A phenylalanine sat among the strands of the target, a lactococcin 972 family bacteriocin from Micrococcales, sharing its face with several tyrosines and a leucine. The binder set against that face was a nanobody. All structures and outcomes here reflect what a model predicted for the interface, and none was measured at the bench.

Target sequence: MRIKRNLITAGVAVSLLFGGSSAAFAATQYPAEGGTWQYGLDTWTPTASSSYQVGRCHGSTAKTSYGEVRSVNTAANSWSRASKAANYWGNSYYYRVC

Starting nanobody: QVQLVESGGGLVQAGGSLRLSCAASGSFSRILVAGWYRQAPGKQRELVAVIDSGGSTGYADSVEGRSTISSDNAKNTVYLQLSSLKPEDTAVYYCNAFLRDPYHPSRVDFYWGQGTQVTVSS

Structure prediction before any mutation:
């Protein structure tokens, strides 16, 4: 079963992919600093991810109960990416500019 | 910290209806996206329904036409109304949510609830 829906609200666009043997909850935001921030959970692995693209120095972070991955500072217009093993206790997703 | 607490599960006869609730409490400024998920014994987890802060919704094919997700933002509560229930709807139902941090606009938190059992008999 697949849910294919672009959900767009006050600065948040949600793309939900539920295909094959996996499910993902992912959202897209357009931060005030510009660019596109994507974050979410792949419930199959499970893995929390945070990715960001913007026209200036930037980065992204995913934090779970297993620890944190902070991407290196990333050049303008490239995607920064951070992924970390996840569980059910709560995840945090961050973006940054530099 | 944020807690999501599901309620409203229980035993119901086939053809019946049930309303599940997911109450969010703790340190957040807004629910951005909430969803309901279920897992039956011996089966893979499946997404049931999703709602965003603007009220847009999506449903899995298996429950479309038989379920309604809604929210009450004043109560920070998300609901899943299930109707025309079948024995194959028997599962633990979990809610989850992406929540905006009240102090850091560059931070979003994600939580699951602990689950509520729905059992549909014969």

Numbering runs sequentially along each chain, without an antibody scheme. That phenylalanine was the target's F25, and the binder's Y37, N96, F98 and F110 initially gathered around it. Binder CDR3 residues S106, V108 and F110 made backbone hydrogen bonds to target Y95, Y93 and N91, respectively, like an added strand. CDR1 and CDR2 lay against the target's N-terminal stretch.

The first candidate, with F98→A in the binder's CDR3, was predicted to underperform the starting design by a wide margin. The ring had rested against target F25, Y39, G40 and Y93, and with alanine the model could not place the binder reliably. A methyl group probably left too much of that aromatic hollow empty.

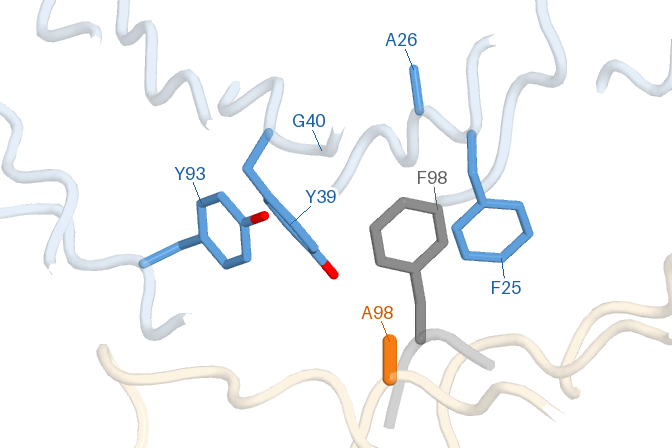
F98→A beside target F25, Y39, G40 and Y93, with the old side chain in gray, the new one in orange and target residues in blue. Only one of the repeated predictions is pictured each time, with dashes for its possible hydrogen bonds; the discussion ignores those that don't recur across predictions.

The variant combining G54→P in CDR2 and R100→F in CDR3 showed essentially unchanged predicted binding. Proline settled against target T9, which glycine had only grazed, while neither residue at 100 held a consistent contact. Binder F98 also lost touch with target Y93. The starting design remained the current lead.

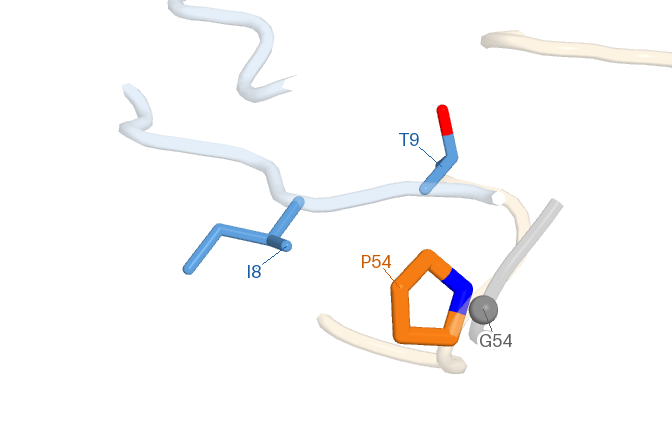
G54→P near target I8 and T9.

With F98→L and S106→G, both in CDR3, the binder was a far weaker predicted hit than the current lead. No dependable arrangement of the complex emerged. Leucine offered the hollow less surface, and glycine may have loosened the backbone that paired with target Y95, but the two effects could not be separated.

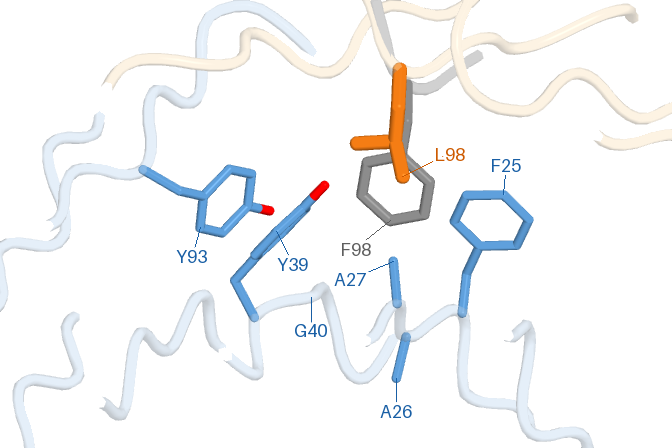
F98→L among target F25, Y39, G40 and Y93.

Carrying F110→M in CDR3, the binder formed a stronger predicted interaction and became the current lead. Methionine kept the backbone bond to target N91 and the contact with L41, and traded F25 for packing against N91. Binder framework residues Y37, Q44 and R45 gained contacts at target T43 and W44, although binder R107 lost its hydrogen bond to target S92 and binder Y111 left target G90. A flexible hydrophobic chain may have let the framework seat more comfortably.

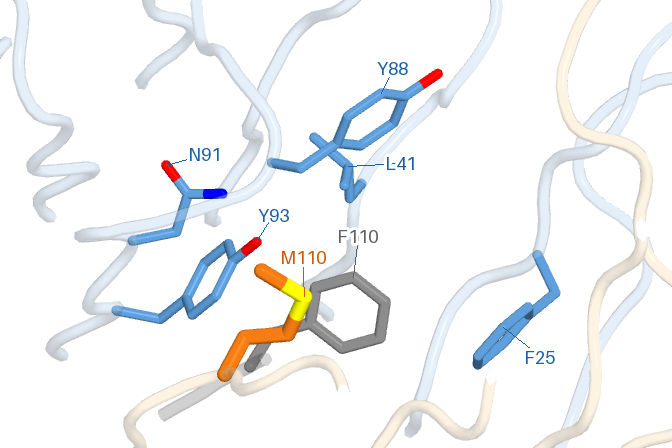
F110→M with target F25, L41 and N91.

Adding G58→Y in CDR2 gave a candidate predicted to match the current lead. Tyrosine reached target L16, where glycine had made no lasting contact. Covering a leucine with a ring is reasonable chemistry, but it brought no evident benefit, and the substitution was not kept.

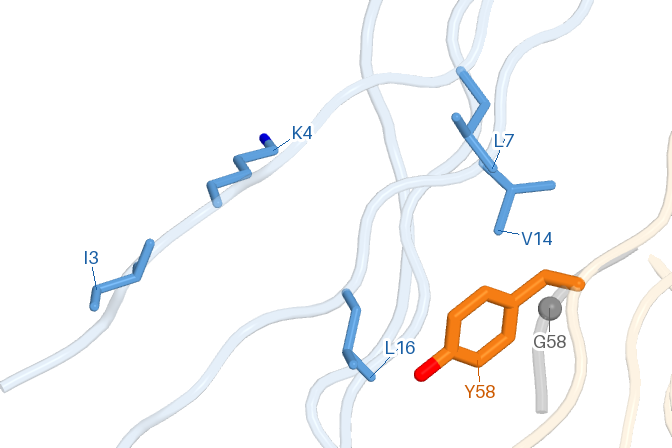
G58→Y near target V14 and L16.

The variant with L32→V in CDR1 and S56→T in CDR2 showed much the same computed binding. Leucine had leaned on target Q29, whereas the shorter valine only brushed V12, Q29 and Y39. Position 56 exchanged a faint touch on target N6 for one on L7. Neither position seemed to bear much load, and the current lead stood.

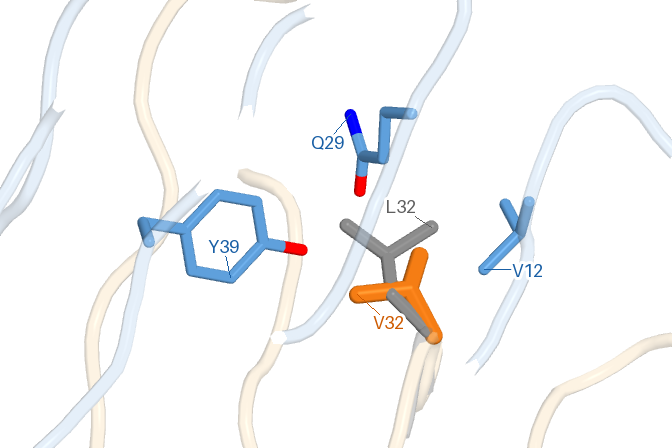
L32→V near target V12, Q29 and Y39.

Pairing F98→L with S106→Y produced a predicted hit comparable to the current lead, which stayed in place. Leucine retained only target Y39 from the hollow. Tyrosine preserved the backbone bond to target Y95 and lay against both Y94 and Y95. Elsewhere, binder D61 gained a backbone bond to target R2, and M110 lost its packing on target N91. Leucine at 98 could therefore be tolerated, though the contrast with the earlier pair might reflect position 106, the newer M110, or both.

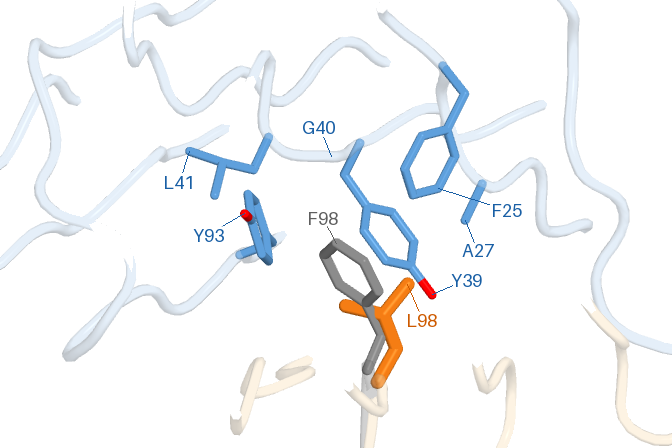
F98→L beside target F25, Y39 and Y93.

With S53→N in CDR2, the modelled interaction was about as strong as that of the current lead. Serine had just skimmed target V12, and asparagine found no regular partner, so there was little to lose and no reason to keep it.

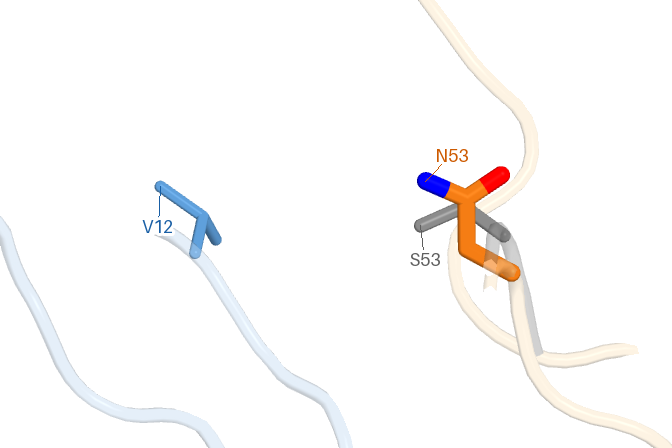
S53→N near target V12.

The S106→H candidate was predicted to perform on a par with the current lead. Histidine maintained the packing and backbone bond at target Y95 and added a hydrogen bond to target E33. An exposed polar bond has to compete with water, which may explain why it earned nothing.

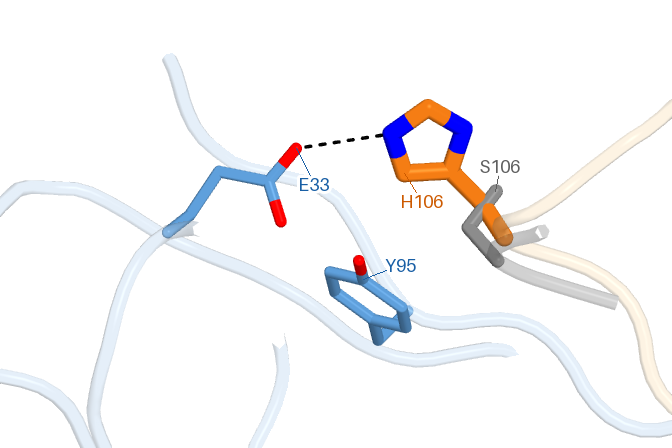
S106→H with target E33 and Y95.

The S106→M variant showed no real change in predicted binding. Methionine lay along target E33 and Y95, with the backbone bond intact. Serine, histidine and methionine were thus interchangeable, suggesting that the main chain did the useful work here. Serine stayed.

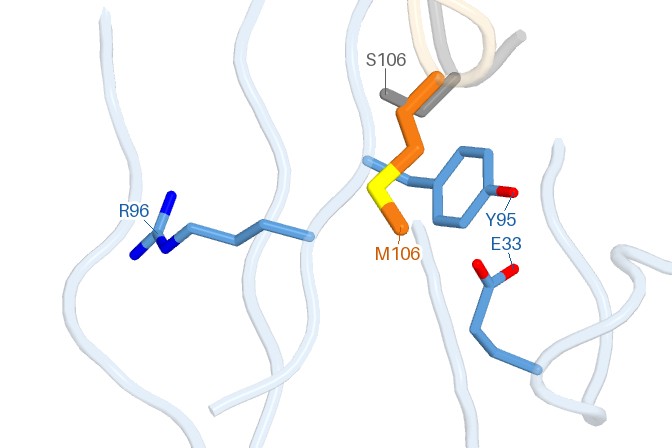
S106→M with target E33, Y95 and R96.

A binder combining D52→V in CDR2 with F98→A was a much weaker predicted hit than the current lead. Valine touched target V12 and V14 just as aspartate had, but alanine scarcely reached F25 and Y39. Binder M110 picked up target F25 and Y93, while binder Y37, Q44 and V50 lost their respective holds on target T43, W44 and F25. Since F98→A had been so costly alone, it was the likelier cause.

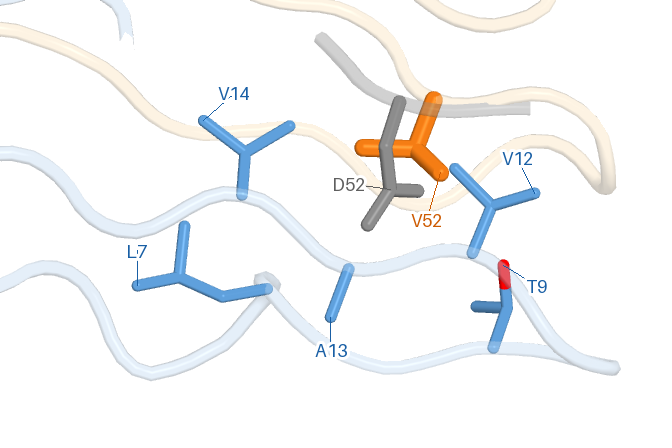
D52→V near target V12 and V14.

Carrying S56→T alone, the binder was expected to engage the target about as well as the current lead. A glancing contact moved from target N6 to V12, and binder W112 slipped off target L41. The extra methyl group apparently found nothing to fill, and it was not retained.

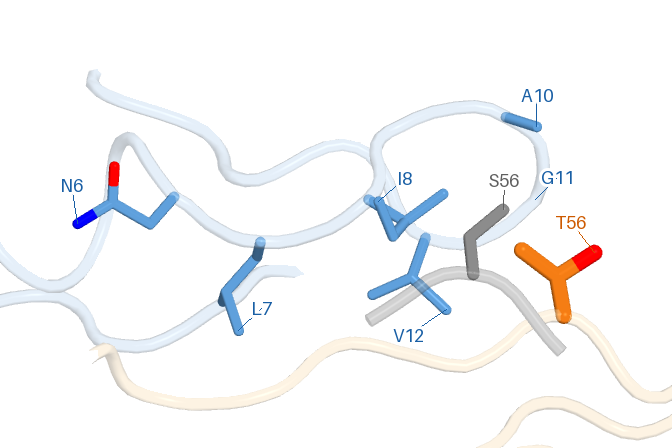
S56→T near target N6 and V12.

The F98→M candidate held level with the current lead in the predictions, without replacing it. Methionine kept target Y39 and Y93 but gave up F25 and G40, and binder W112 again lost target L41. Aromaticity seemed dispensable at 98 when a sizeable hydrophobic chain took the ring's place.

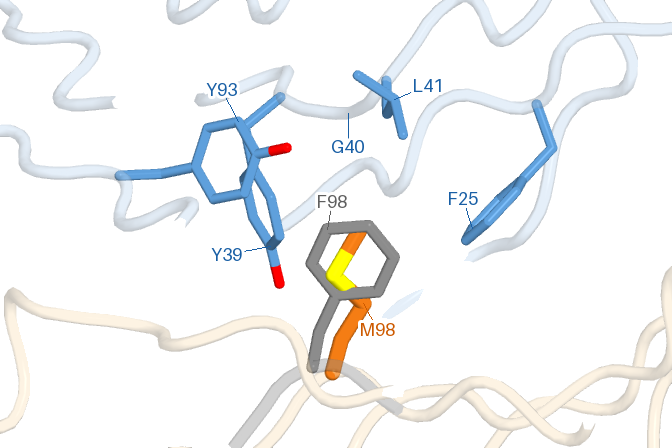
F98→M among target F25, Y39, G40 and Y93.

The S53→F variant showed computed binding similar to that of the current lead. Serine's marginal contact with target V12 disappeared, and the ring found no stable resting place. Hydrophobic bulk with nothing to cover offered no advantage, so serine remained.

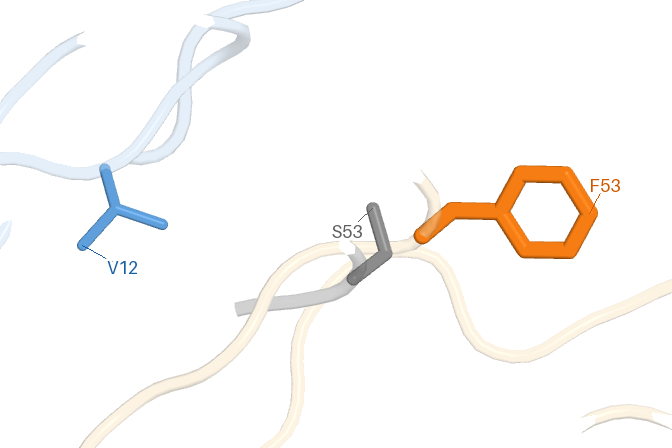
S53→F near target V12.

With S53→D and G58→K, both in CDR2, the binder was a stronger predicted hit and took over as the current lead. Aspartate turned the faint touch on target V12 into packing and a hydrogen bond to its backbone. Lysine lay against target L16, presumably through its aliphatic stem, where glycine had offered nothing. Neither substitution was tested alone, so the gain belonged to the pair.

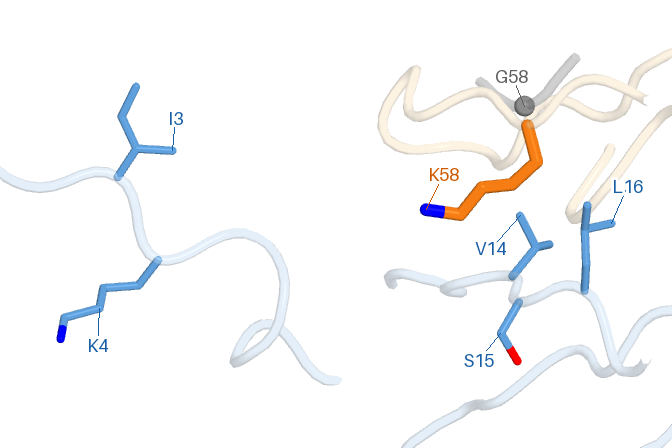
G58→K near target V14, S15 and L16.

Carrying F98→S, the binder made a weaker predicted interaction than the current lead. Serine reached only target Y39, and the binder shifted on the target, with M110 packing against target Y93 instead of N91. Like alanine, serine was probably too small for the hollow. Its penalty was milder, but the surrounding sequence differed too.

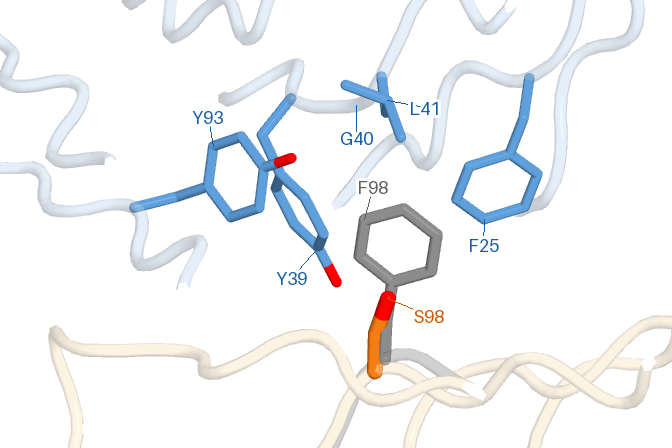
F98→S beside target F25, Y39, G40 and Y93.

The M110→L candidate was predicted to outperform the current lead, and succeeded it. Methionine had by then been packing only against target N91, whereas leucine reached F25 and L41 and kept the backbone bond. Binder Y37 and N96 gained target F25, and F98 gained target A26, at the cost of binder R45's bond to target T43 and W112's contact with target L41. The original phenylalanine had touched the same residues as leucine, so the advantage may have lain in a compact shape that let its neighbours close around F25.

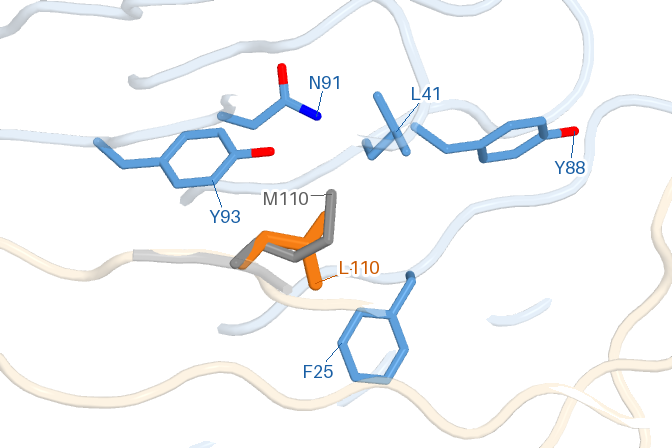
M110→L with target F25, L41 and N91.

The L110→K variant showed far poorer predicted binding. Leucine had nestled against target F25 and L41, and with lysine the model no longer found a convincing complex. The three hydrophobic residues tried here had all been accommodated, so burying a charge was the probable difficulty. Leucine was kept.

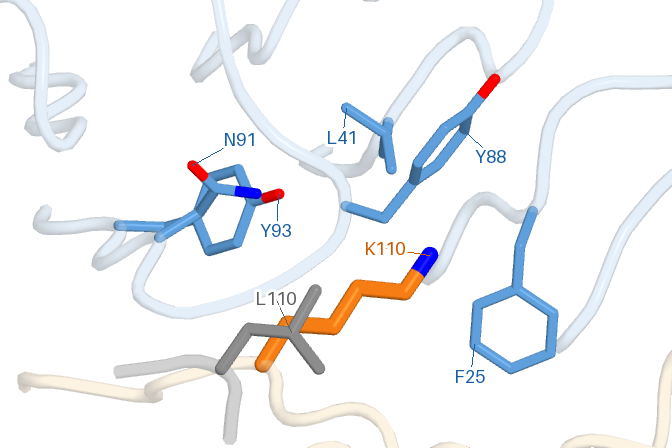
L110→K with target F25, L41 and N91.

The best design overall thus carried S53→D, G58→K and F110→L, the last by way of methionine. It had a confidently modelled interface and was predicted to bind far better than the starting nanobody.

Final nanobody: QVQLVESGGGLVQAGGSLRLSCAASGSFSRILVAGWYRQAPGKQRELVAVIDDGGSTKYADSVEGRSTISSDNAKNTVYLQLSSLKPEDTAVYYCNAFLRDPYHPSRVDLYWGQGTQVTVSS

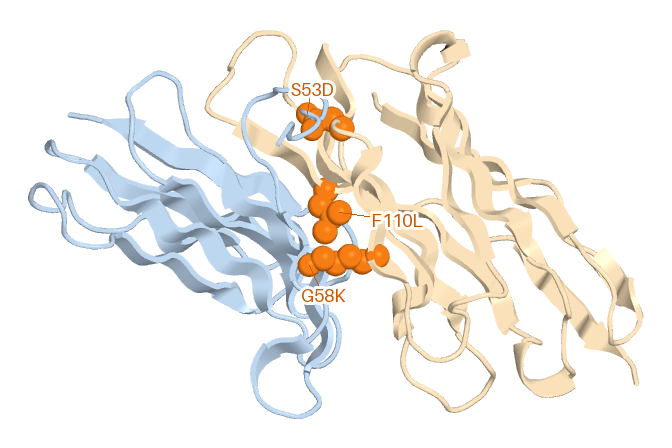
The whole final complex, with the target in pale blue, the binder in pale orange and side chains that differ from the start as orange spheres.

Against this target, the predictions favored hydrophobic cover around its F25, supplied by binder V33, Y37, V50, N96, F98 and L110. Position 98 called for a large nonpolar side chain against target Y39 and Y93, with phenylalanine making the widest contact, methionine serving about as well, and leucine tolerated in one setting. Position 110, beside target F25 and L41, did best with leucine, followed by methionine and then phenylalanine. The backbone pairing of binder 106, 108 and 110 with target Y95, Y93 and N91 persisted from start to finish and looked worth preserving.

In CDR2, the predictions favored D53 and K58 together, although neither was among the final model's main contacts and their role remained uncertain. Extra side-chain contacts at 106, or a ring at 53 or 58, brought no computed gain. The things to avoid were a small residue at 98, lysine at 110 and the combination of leucine at 98 with glycine at 106.